Shaping a nanobody against dynein light chain

This site on dynein light chain poses a mixed chemical problem. Nonpolar side chains from a helix and nearby strands lie among glutamates, exposed backbone groups and a polar N-terminal tail. A binder has to cover the greasy parts while offering partners to the polar groups it takes out of water.

The target sequence: MNSESKPILKASDISDKLREEIFQITQQAISSNELERDMASTIKKQLDTQFGPTWHVIVGKNFGSYVTHEKGYFLYFYIGPLAFLVFKTA

The starting binder, a nanobody of 117 residues: QVQLQESGGGLVQPGGSLRLSCAASGFTLSDRNMRWYRQAPGEEREFVAFINARYGITNYADSVKGRFTISRDNGKNTLYLQMNSLKPEDTAVYFCVARDGKGTYSWGQGTQVTVSS

Structure prediction before any mutation:
């Protein structure tokens, strides 16, 4: 049985290409960090560097959220039990 | 002091299976991201499989997806690699690797896997 943990999309306003880039960056952040805050920091910093500021990243198991984001720059997904909320503001 | 001891390697025919074990001491296995790497003669070490510390999130090299499964038994503080449908190109020394929060890697001694007809 293939047990690889794949992203499960929950909500988005984002291009397919940027979504896949964020998924890859997120997998790398999970690989390099043990703590949710460190994963969020890693993802945010790489997105700011690669796509320009200002990105915001929240990582956790259970949270409610309501945010304002730049059109085309919003992604909410799970990998395993972790939720990732990723969005950009001006 | 962190110590990792691999076992379970051996000689197996193509299409066969092996299960590698990595006994960890000096730390709690679920506190560290864990990996398997392999190294064939004359080649660089190659990533094989990953399991996340707290949440058990897994990832695999493309060359082993669908054939290898990383897992752990936290009660025994032991990491596993189940290798199915083995191919000659899987021949290598397999290393268990722990990564700390500073990015420092601790390596086991390795266990030899040989897939040969």
């Amino acid at each position: 049985m293939n047990s690889e943990s794949k992203p499960i999309l929950k909500a988005s306003d984002i291009s397919d290409k940027l979504r896949e880039e964020i998924f890859q960056i997120t997998q790398q952040a999970i690989s390099s960090n043990e703590l949710e805050r460190d994963m969020a920091s890693t993802i945010k910093k790489q997105l700011d560097t690669q796509f320009g500021p200002t990105w915001h990243v929240i990582v956790g198991k259970n949270f409610g959220s309501y945010v304002t984001h730049e059109k085309g720059y919003f992604l909410y997904f799970y990998i395993g039990p972790l939720a990732f909320l990723v969005f950009k503001t001006a | 002091q962190v110590q990792l001891q691999e076992s379970g390697g051996g000689l197996v025919q193509p299409g066969g299976s092996l299960r590698l074990s990595c006994a960890a001491s000096g730390f709690t296995l679920s506190d560290r991201n864990m990996r398997w790497y392999r190294q064939a003669p004359g080649e660089e070490r190659e990533f094989v499989a990953f399991i996340n510390a707290r949440y058990g999130i897994t990832n695999y090299a493309d060359s082993v997806k669908g054939r290898f499964t990383i897992s752990r038994d936290n009660g025994k503080n032991t990491l596993y690699l189940q290798m199915n449908s083995l191919k000659p190109e899987d021949t290598a020394v397999y290393f268990c690797v722990a990564r700390d929060g500073k990015g420092t890697y601790s390596w086991g001694q390795g266990t030899q896997v040989t897939v040969s007809s």

None of these binders has been made or tested, so all structures and binding outcomes are computed predictions. Residues are numbered sequentially along each chain, not by an antibody convention.

At the start, all three binding loops (CDRs) meet the target. In CDR1, binder Asn33 and Arg35 hydrogen-bond to the backbone around target Ser31. In CDR2, binder Phe50, Asn52 and Ile57 gather around target Ile30, binder Tyr55 bonds to target Glu36, and binder Thr58 lies along the tail. In CDR3, binder Arg99 meets target Ser32. Each design makes a swap in the incumbent, the best binder so far, and is compared with it.

Design 1. Claim: the R35T variant is a better predicted binder than the incumbent. Agree or disagree? Result: Disagree; it is predicted to bind worse. Binder Arg35 hydrogen-bonds to the backbone and side chain of target Ser31. Threonine is probably too short to span that gap, although the variant cannot be placed reliably on the target, so its contacts are unknown. The starting design remains the incumbent.

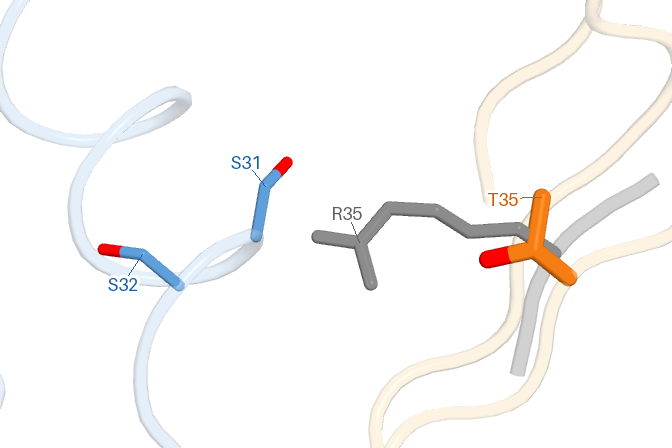
R35T beside target Ser31 and Ser32, with the old side chain in gray, the new one in orange and target residues in blue. Only one of the repeated predictions is pictured each time, with dashes for its possible hydrogen bonds; the text goes by what most predictions agree on, which may be fewer bonds.

Design 2. Can the R99H variant out-bind the incumbent in the prediction? Result: Yes, it is predicted to. Binder Arg99 rests against target Ser32 and bonds to its backbone, whereas histidine hydrogen-bonds to target Glu34. The compact imidazole ring can donate a hydrogen bond to a carboxylate, and this change of partner plausibly explains the gain. R99H is carried forward.

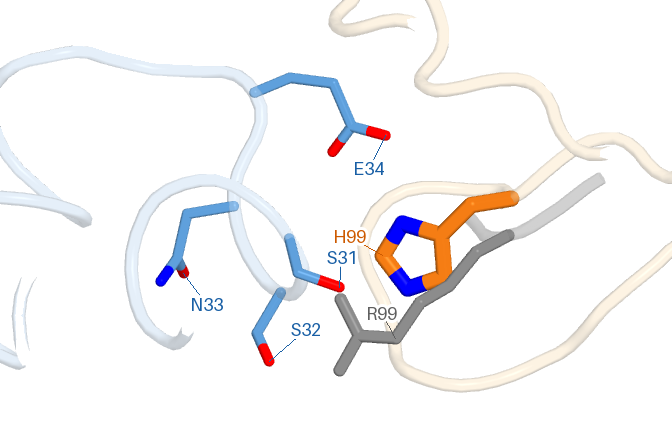
R99H with target Ser31, Ser32, Asn33 and Glu34.

Design 3. Tell me whether H99T affects how the binder is expected to bind the target. Result: It seems to: predicted binding weakens. The swap removes the CDR3 histidine that bonds to target Glu34, and no dependable arrangement of the complex emerges. Threonine can also donate a hydrogen bond, but its hydroxyl may sit too near its own backbone to reach. Binder His99 stays.

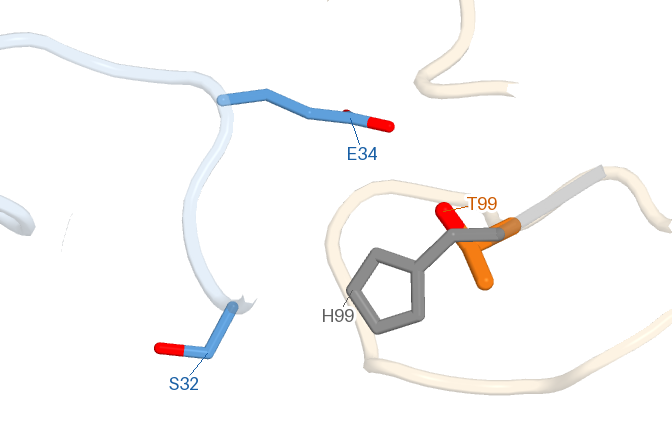
H99T near target Ser32 and Glu34.

Design 4. Is predicted binding preserved, improved, or reduced following T58V? Result: Improved, as modelled. Binder Thr58 hydrogen-bonds to the backbone of target Ser3 and Ser5. Valine, similar in shape but lacking the hydroxyl, keeps the main-chain bonds to Ser5 and nestles against target Asn2 and Glu4. Nearby, binder Asn59 gains a bond to target Glu4, and binder Tyr60 and Thr69 engage target Asn2, while binder Lys65 loses its salt bridge to Glu4. The tail appears to settle into a better overall fit. T58V is carried forward.

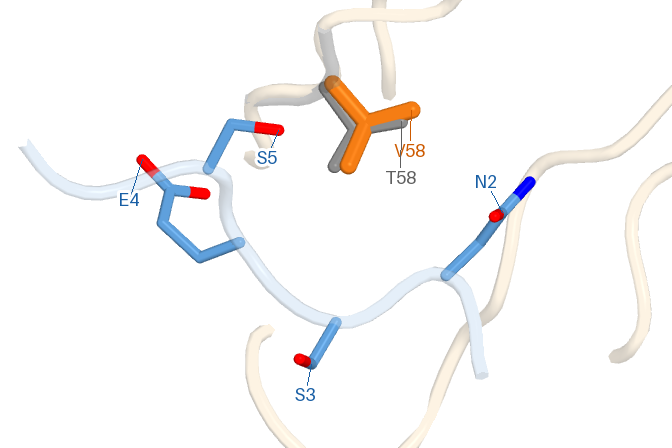
T58V alongside target Asn2, Ser3, Glu4 and Ser5.

Design 5. Choose one label for the predicted effect of N59F: beneficial, detrimental, or neutral. Result: Beneficial. In CDR2, binder Asn59 bonds to target Glu4, while phenylalanine lies against Gln27 and Ile30 on the target helix. Covering nonpolar surface with an aromatic ring likely repays the lost bond. Binder Lys65 also regains its salt bridge to target Glu4, though binder Arg35 lets go of the target Ser31 side chain. N59F joins the incumbent.

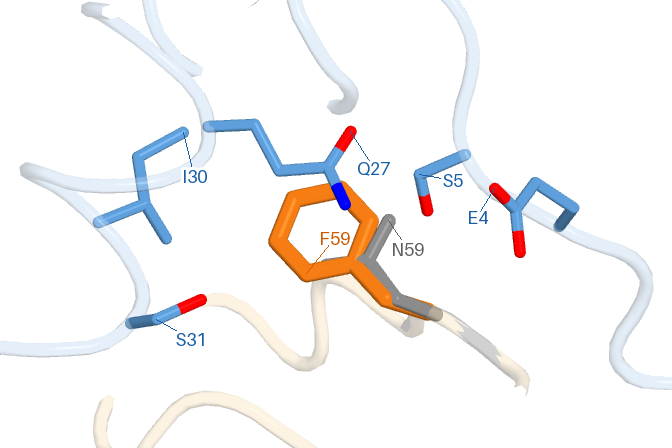
N59F among target Glu4, Ser5, Gln27, Ile30 and Ser31.

Design 6. Claim: the N33H variant is a better predicted binder than the incumbent. Agree or disagree? Result: Disagree; its computed binding is worse. Binder Asn33 bonds to the backbone of target Ile30, Ser31 and Asn33, and also holds target Glu34. Histidine keeps only the links to target Ile30 and Asn33. Binder Ala53 and His99 lose Glu34 as well, and binder Ile57 parts from target Leu82. The ring seems too bulky to replace a small amide in this network, so asparagine stays.

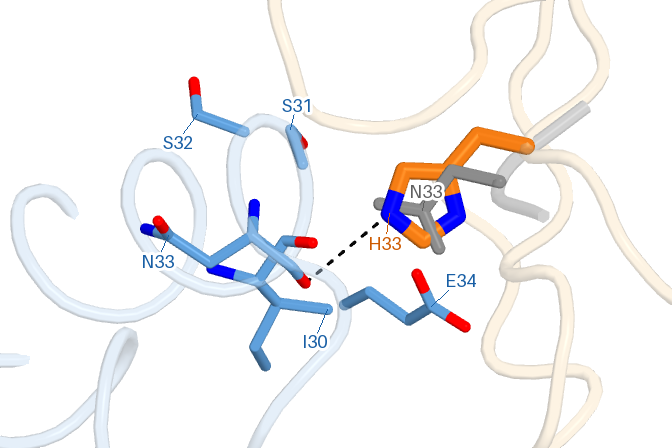
N33H with the target stretch from Ile30 to Glu34.

Design 7. Can the G56D variant out-bind the incumbent in the prediction? Result: No, it is predicted to tie. Binder Gly56 in CDR2 has no lasting contact with the target, and aspartate only grazes target Ser5. The added charge apparently finds little to attract or disturb. The swap is not kept.

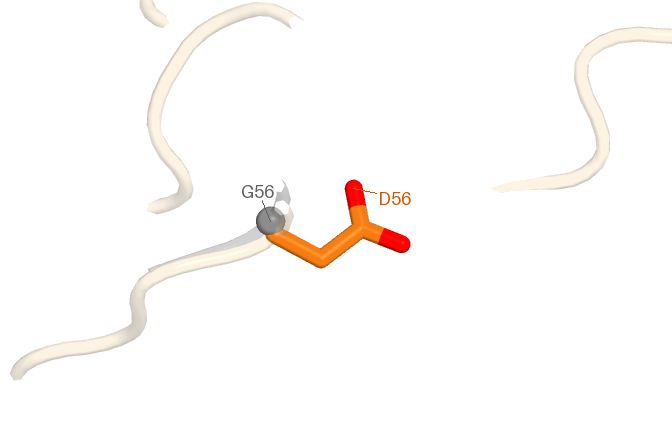
G56D, with no target residue close enough to be drawn.

Design 8. Tell me whether R35S affects how the binder is expected to bind the target. Result: It seems to: modelled binding weakens. Binder Arg35 still bonds to the backbone of target Ser31, but serine makes no stable contact, and binder Ala53 and His99 both lose target Glu34. As with threonine earlier, a short hydroxyl side chain seems unable to supply arginine's reach. The incumbent stands.

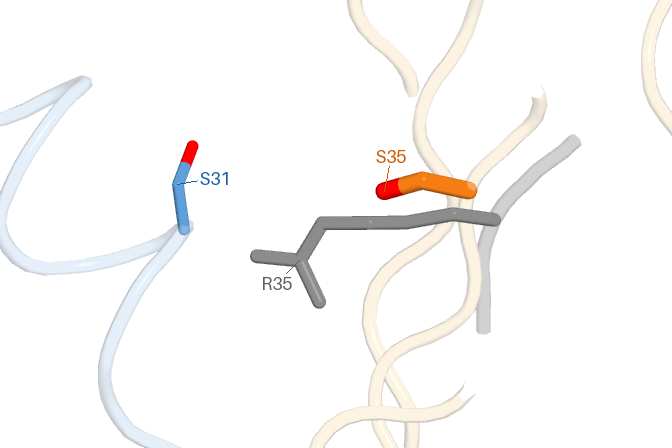
R35S beside target Ser31.

Design 9. Is predicted binding preserved, improved, or reduced following H99K? Result: Reduced, as modelled. Lysine bonds to the backbone of target Ser32, giving up histidine's bond to target Glu34. Binder Asn33 loses its backbone bond to that glutamate, and binder Ala53 no longer rests on it. A positive charge near an acid is apparently not enough when the side chain finds a different partner. Histidine is retained.

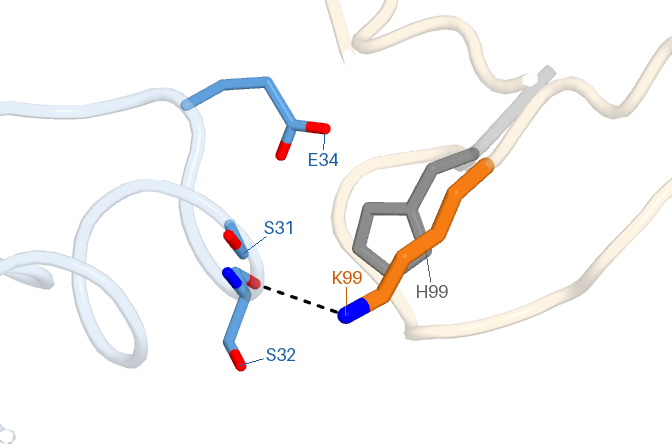
H99K near target Ser31, Ser32 and Glu34.

Design 10. Choose one label for the predicted effect of A53L: beneficial, detrimental, or neutral. Result: Detrimental. Binder Ala53 in CDR2 sits against target Glu34, whereas leucine, despite its size, keeps no regular contact. A new contact between binder Tyr55 and target Met39 does not compensate. The space probably suits a methyl group better than a branched chain, and alanine stays.

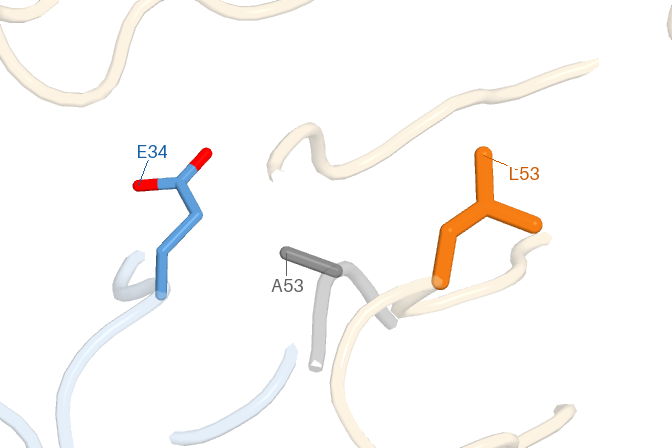
A53L beside target Glu34.

Design 11. Claim: the I57H variant is a better predicted binder than the incumbent. Agree or disagree? Result: Disagree; it is predicted to bind far worse. Binder Ile57 touches target Ser5 and fits against the nonpolar cluster of target Ile30, Ile79 and Leu82. The variant has no trustworthy placement, so its contacts cannot be read. A flat, polar imidazole is presumably a poor match for this greasy patch. Isoleucine stays.

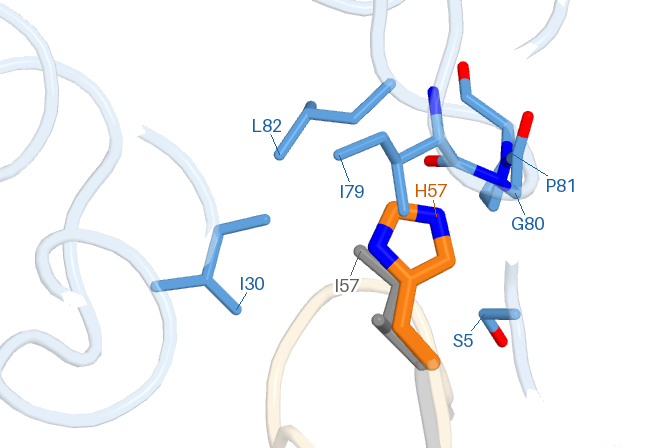
I57H, laid onto the earlier design's pose, with target Ser5, Ile30 and Ile79 through Leu82.

Design 12. Can the Y55W variant out-bind the incumbent in the prediction? Result: No, the computed outcome is a tie. Like binder Tyr55, tryptophan hydrogen-bonds to target Glu36 and lies against Glu36, Lys61, Pro81 and Leu82. Binder Arg54 gains a salt bridge to target Glu36 without evident benefit. Either aromatic side chain seems to supply the broad face and donor that suit this spot. The incumbent keeps tyrosine.

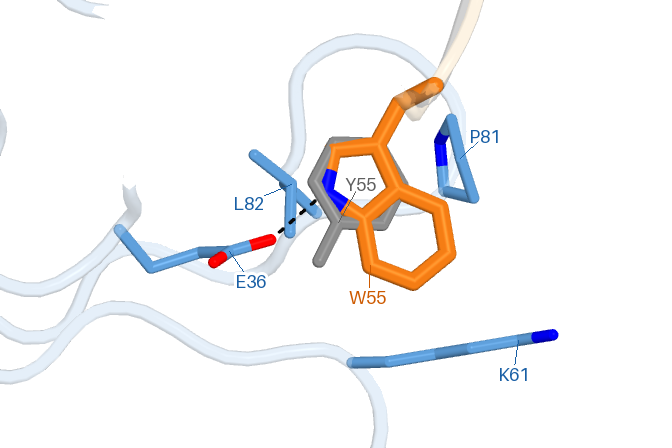
Y55W among target Glu36, Lys61, Pro81 and Leu82.

Design 13. Tell me whether N52D affects how the binder is expected to bind the target. Result: It doesn't appear to; predicted binding is about equal. Binder Asn52 leans on target Ile30, while the similarly sized aspartate only brushes it. The amide makes no hydrogen bond to the target, which may be why replacing it costs little. The incumbent is unchanged.

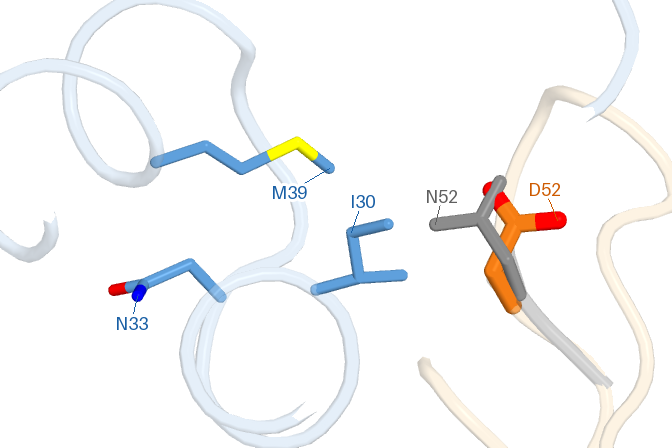
N52D with target Ile30, Asn33 and Met39.

Design 14. Is predicted binding preserved, improved, or reduced following H99R? Result: Reduced, as computed. Restoring the original CDR3 arginine brings back its contacts with target Ser32, but sacrifices the bond to target Glu34 and binder Ala53's contact there. Histidine's predicted advantage thus persists after the CDR2 swaps, again suggesting that Glu34 is the more useful partner. Binder His99 stays.

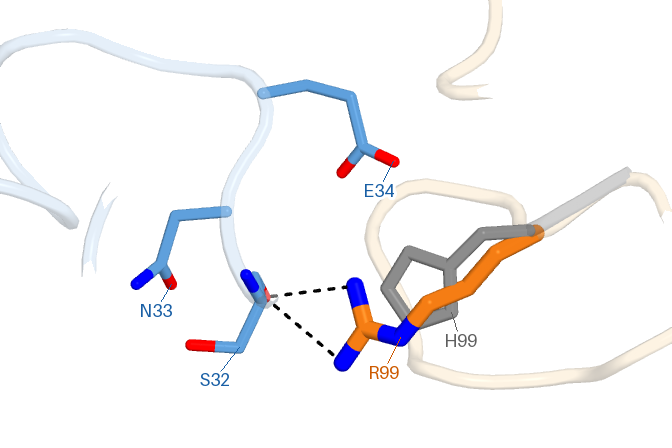
H99R near target Ser32, Asn33 and Glu34.

Design 15. Choose one label for the predicted effect of N52A: beneficial, detrimental, or neutral. Result: Neutral. Alanine keeps only a trace of binder Asn52's contact with target Ile30, and binder Tyr55 picks up target Met39. Together with the aspartate variant, this suggests that the asparagine side chain contributes little. The swap is not adopted.

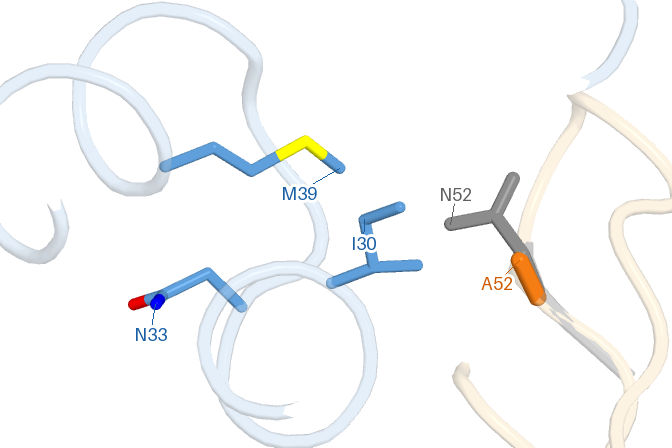
N52A with target Ile30, Asn33 and Met39.

Design 16. Claim: the R32Q variant is a better predicted binder than the incumbent. Agree or disagree? Result: Disagree; it is expected to bind worse. Binder Arg32 in CDR1 hardly meets target Glu34, and the same holds for glutamine, so direct contacts do not explain the drop. Binder Ala53 and His99 do lose Glu34, hinting that arginine helps indirectly, through its charge or by supporting the loops. Arginine stays.

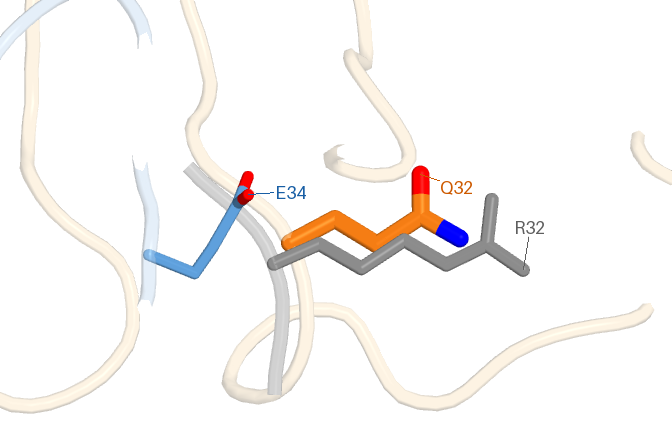
R32Q near target Glu34.

Design 17. Can the R32F variant out-bind the incumbent in the prediction? Result: No, it is predicted to fall far short. Phenylalanine lacks even arginine's faint contact with target Glu34. Next door, binder Asn33 loses its bonds to the backbone of target Ile30 and Ser31, and binder Ala53 leaves Glu34. Like glutamine, the ring removes a positive charge, and it may also distort CDR1. The incumbent stands.

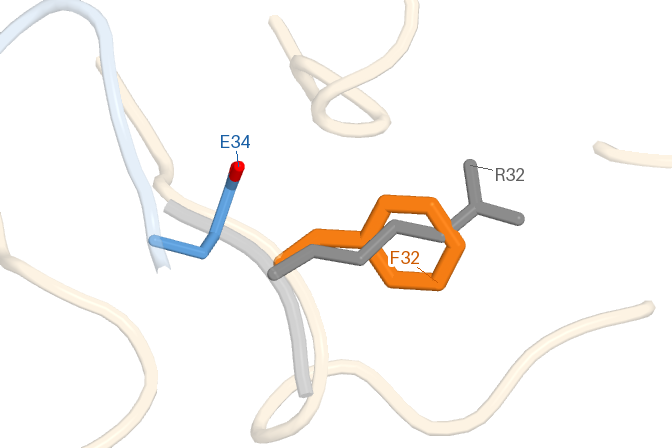
R32F near target Glu34.

Design 18. Tell me whether D31S affects how the binder is expected to bind the target. Result: It doesn't appear to; modelled binding is much the same. Binder Asp31 in CDR1 only skims target Glu34, as does serine. Removing an acid near another acid could ease repulsion, but this position seems too peripheral to matter. The swap is not kept.

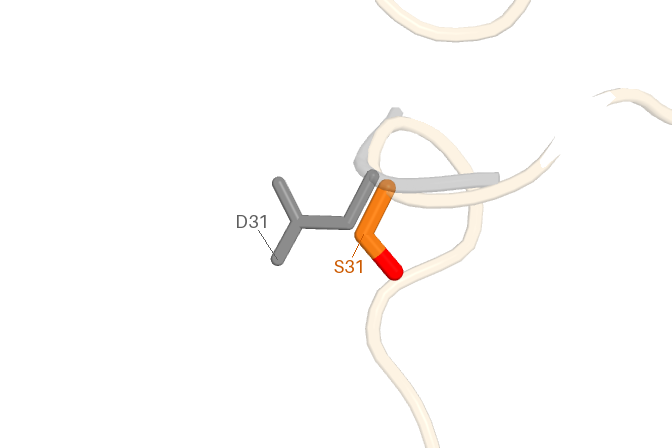
D31S, with no target residue close enough to be drawn.

The best design overall is T58V/N59F/R99H, which is predicted to bind far better than the start and has a confidently modelled interface.

Its sequence: QVQLQESGGGLVQPGGSLRLSCAASGFTLSDRNMRWYRQAPGEEREFVAFINARYGIVFYADSVKGRFTISRDNGKNTLYLQMNSLKPEDTAVYFCVAHDGKGTYSWGQGTQVTVSS

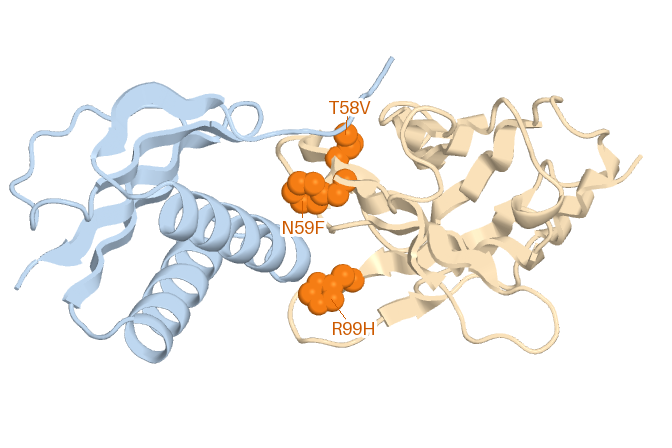
The whole final complex, with the target in pale blue, the binder in pale orange and the T58V/N59F/R99H side chains as orange spheres.

What does this target want from a binder? The predictions favor nonpolar cover around target Ile30: aliphatic Ile57 on the binder, flanked by aromatic Phe59 and the unvaried Phe50. They favor valine at binder position 58, whose backbone pairs with the target tail while framework residues Tyr60, Lys65, Thr69 and Ile70 add further contacts. At binder position 55, tyrosine or tryptophan offers a suitable aromatic donor to target Glu36.

On the polar side, the predictions favor precise reach. Binder Asn33 and the long Arg35 serve the target backbone, while binder His99 and the small Ala53 meet target Glu34, contacts that many of the poorer designs lose. Binder Arg32 is worth keeping despite its scant direct contact, whereas the swaps tried at binder positions 31, 52 and 56 make little difference. In the binder, the predictions argue most strongly against histidine at 57 and phenylalanine at 32, and also against glutamine at 32, added bulk at 33 or 53, short side chains at 35, and arginine, lysine or threonine at 99.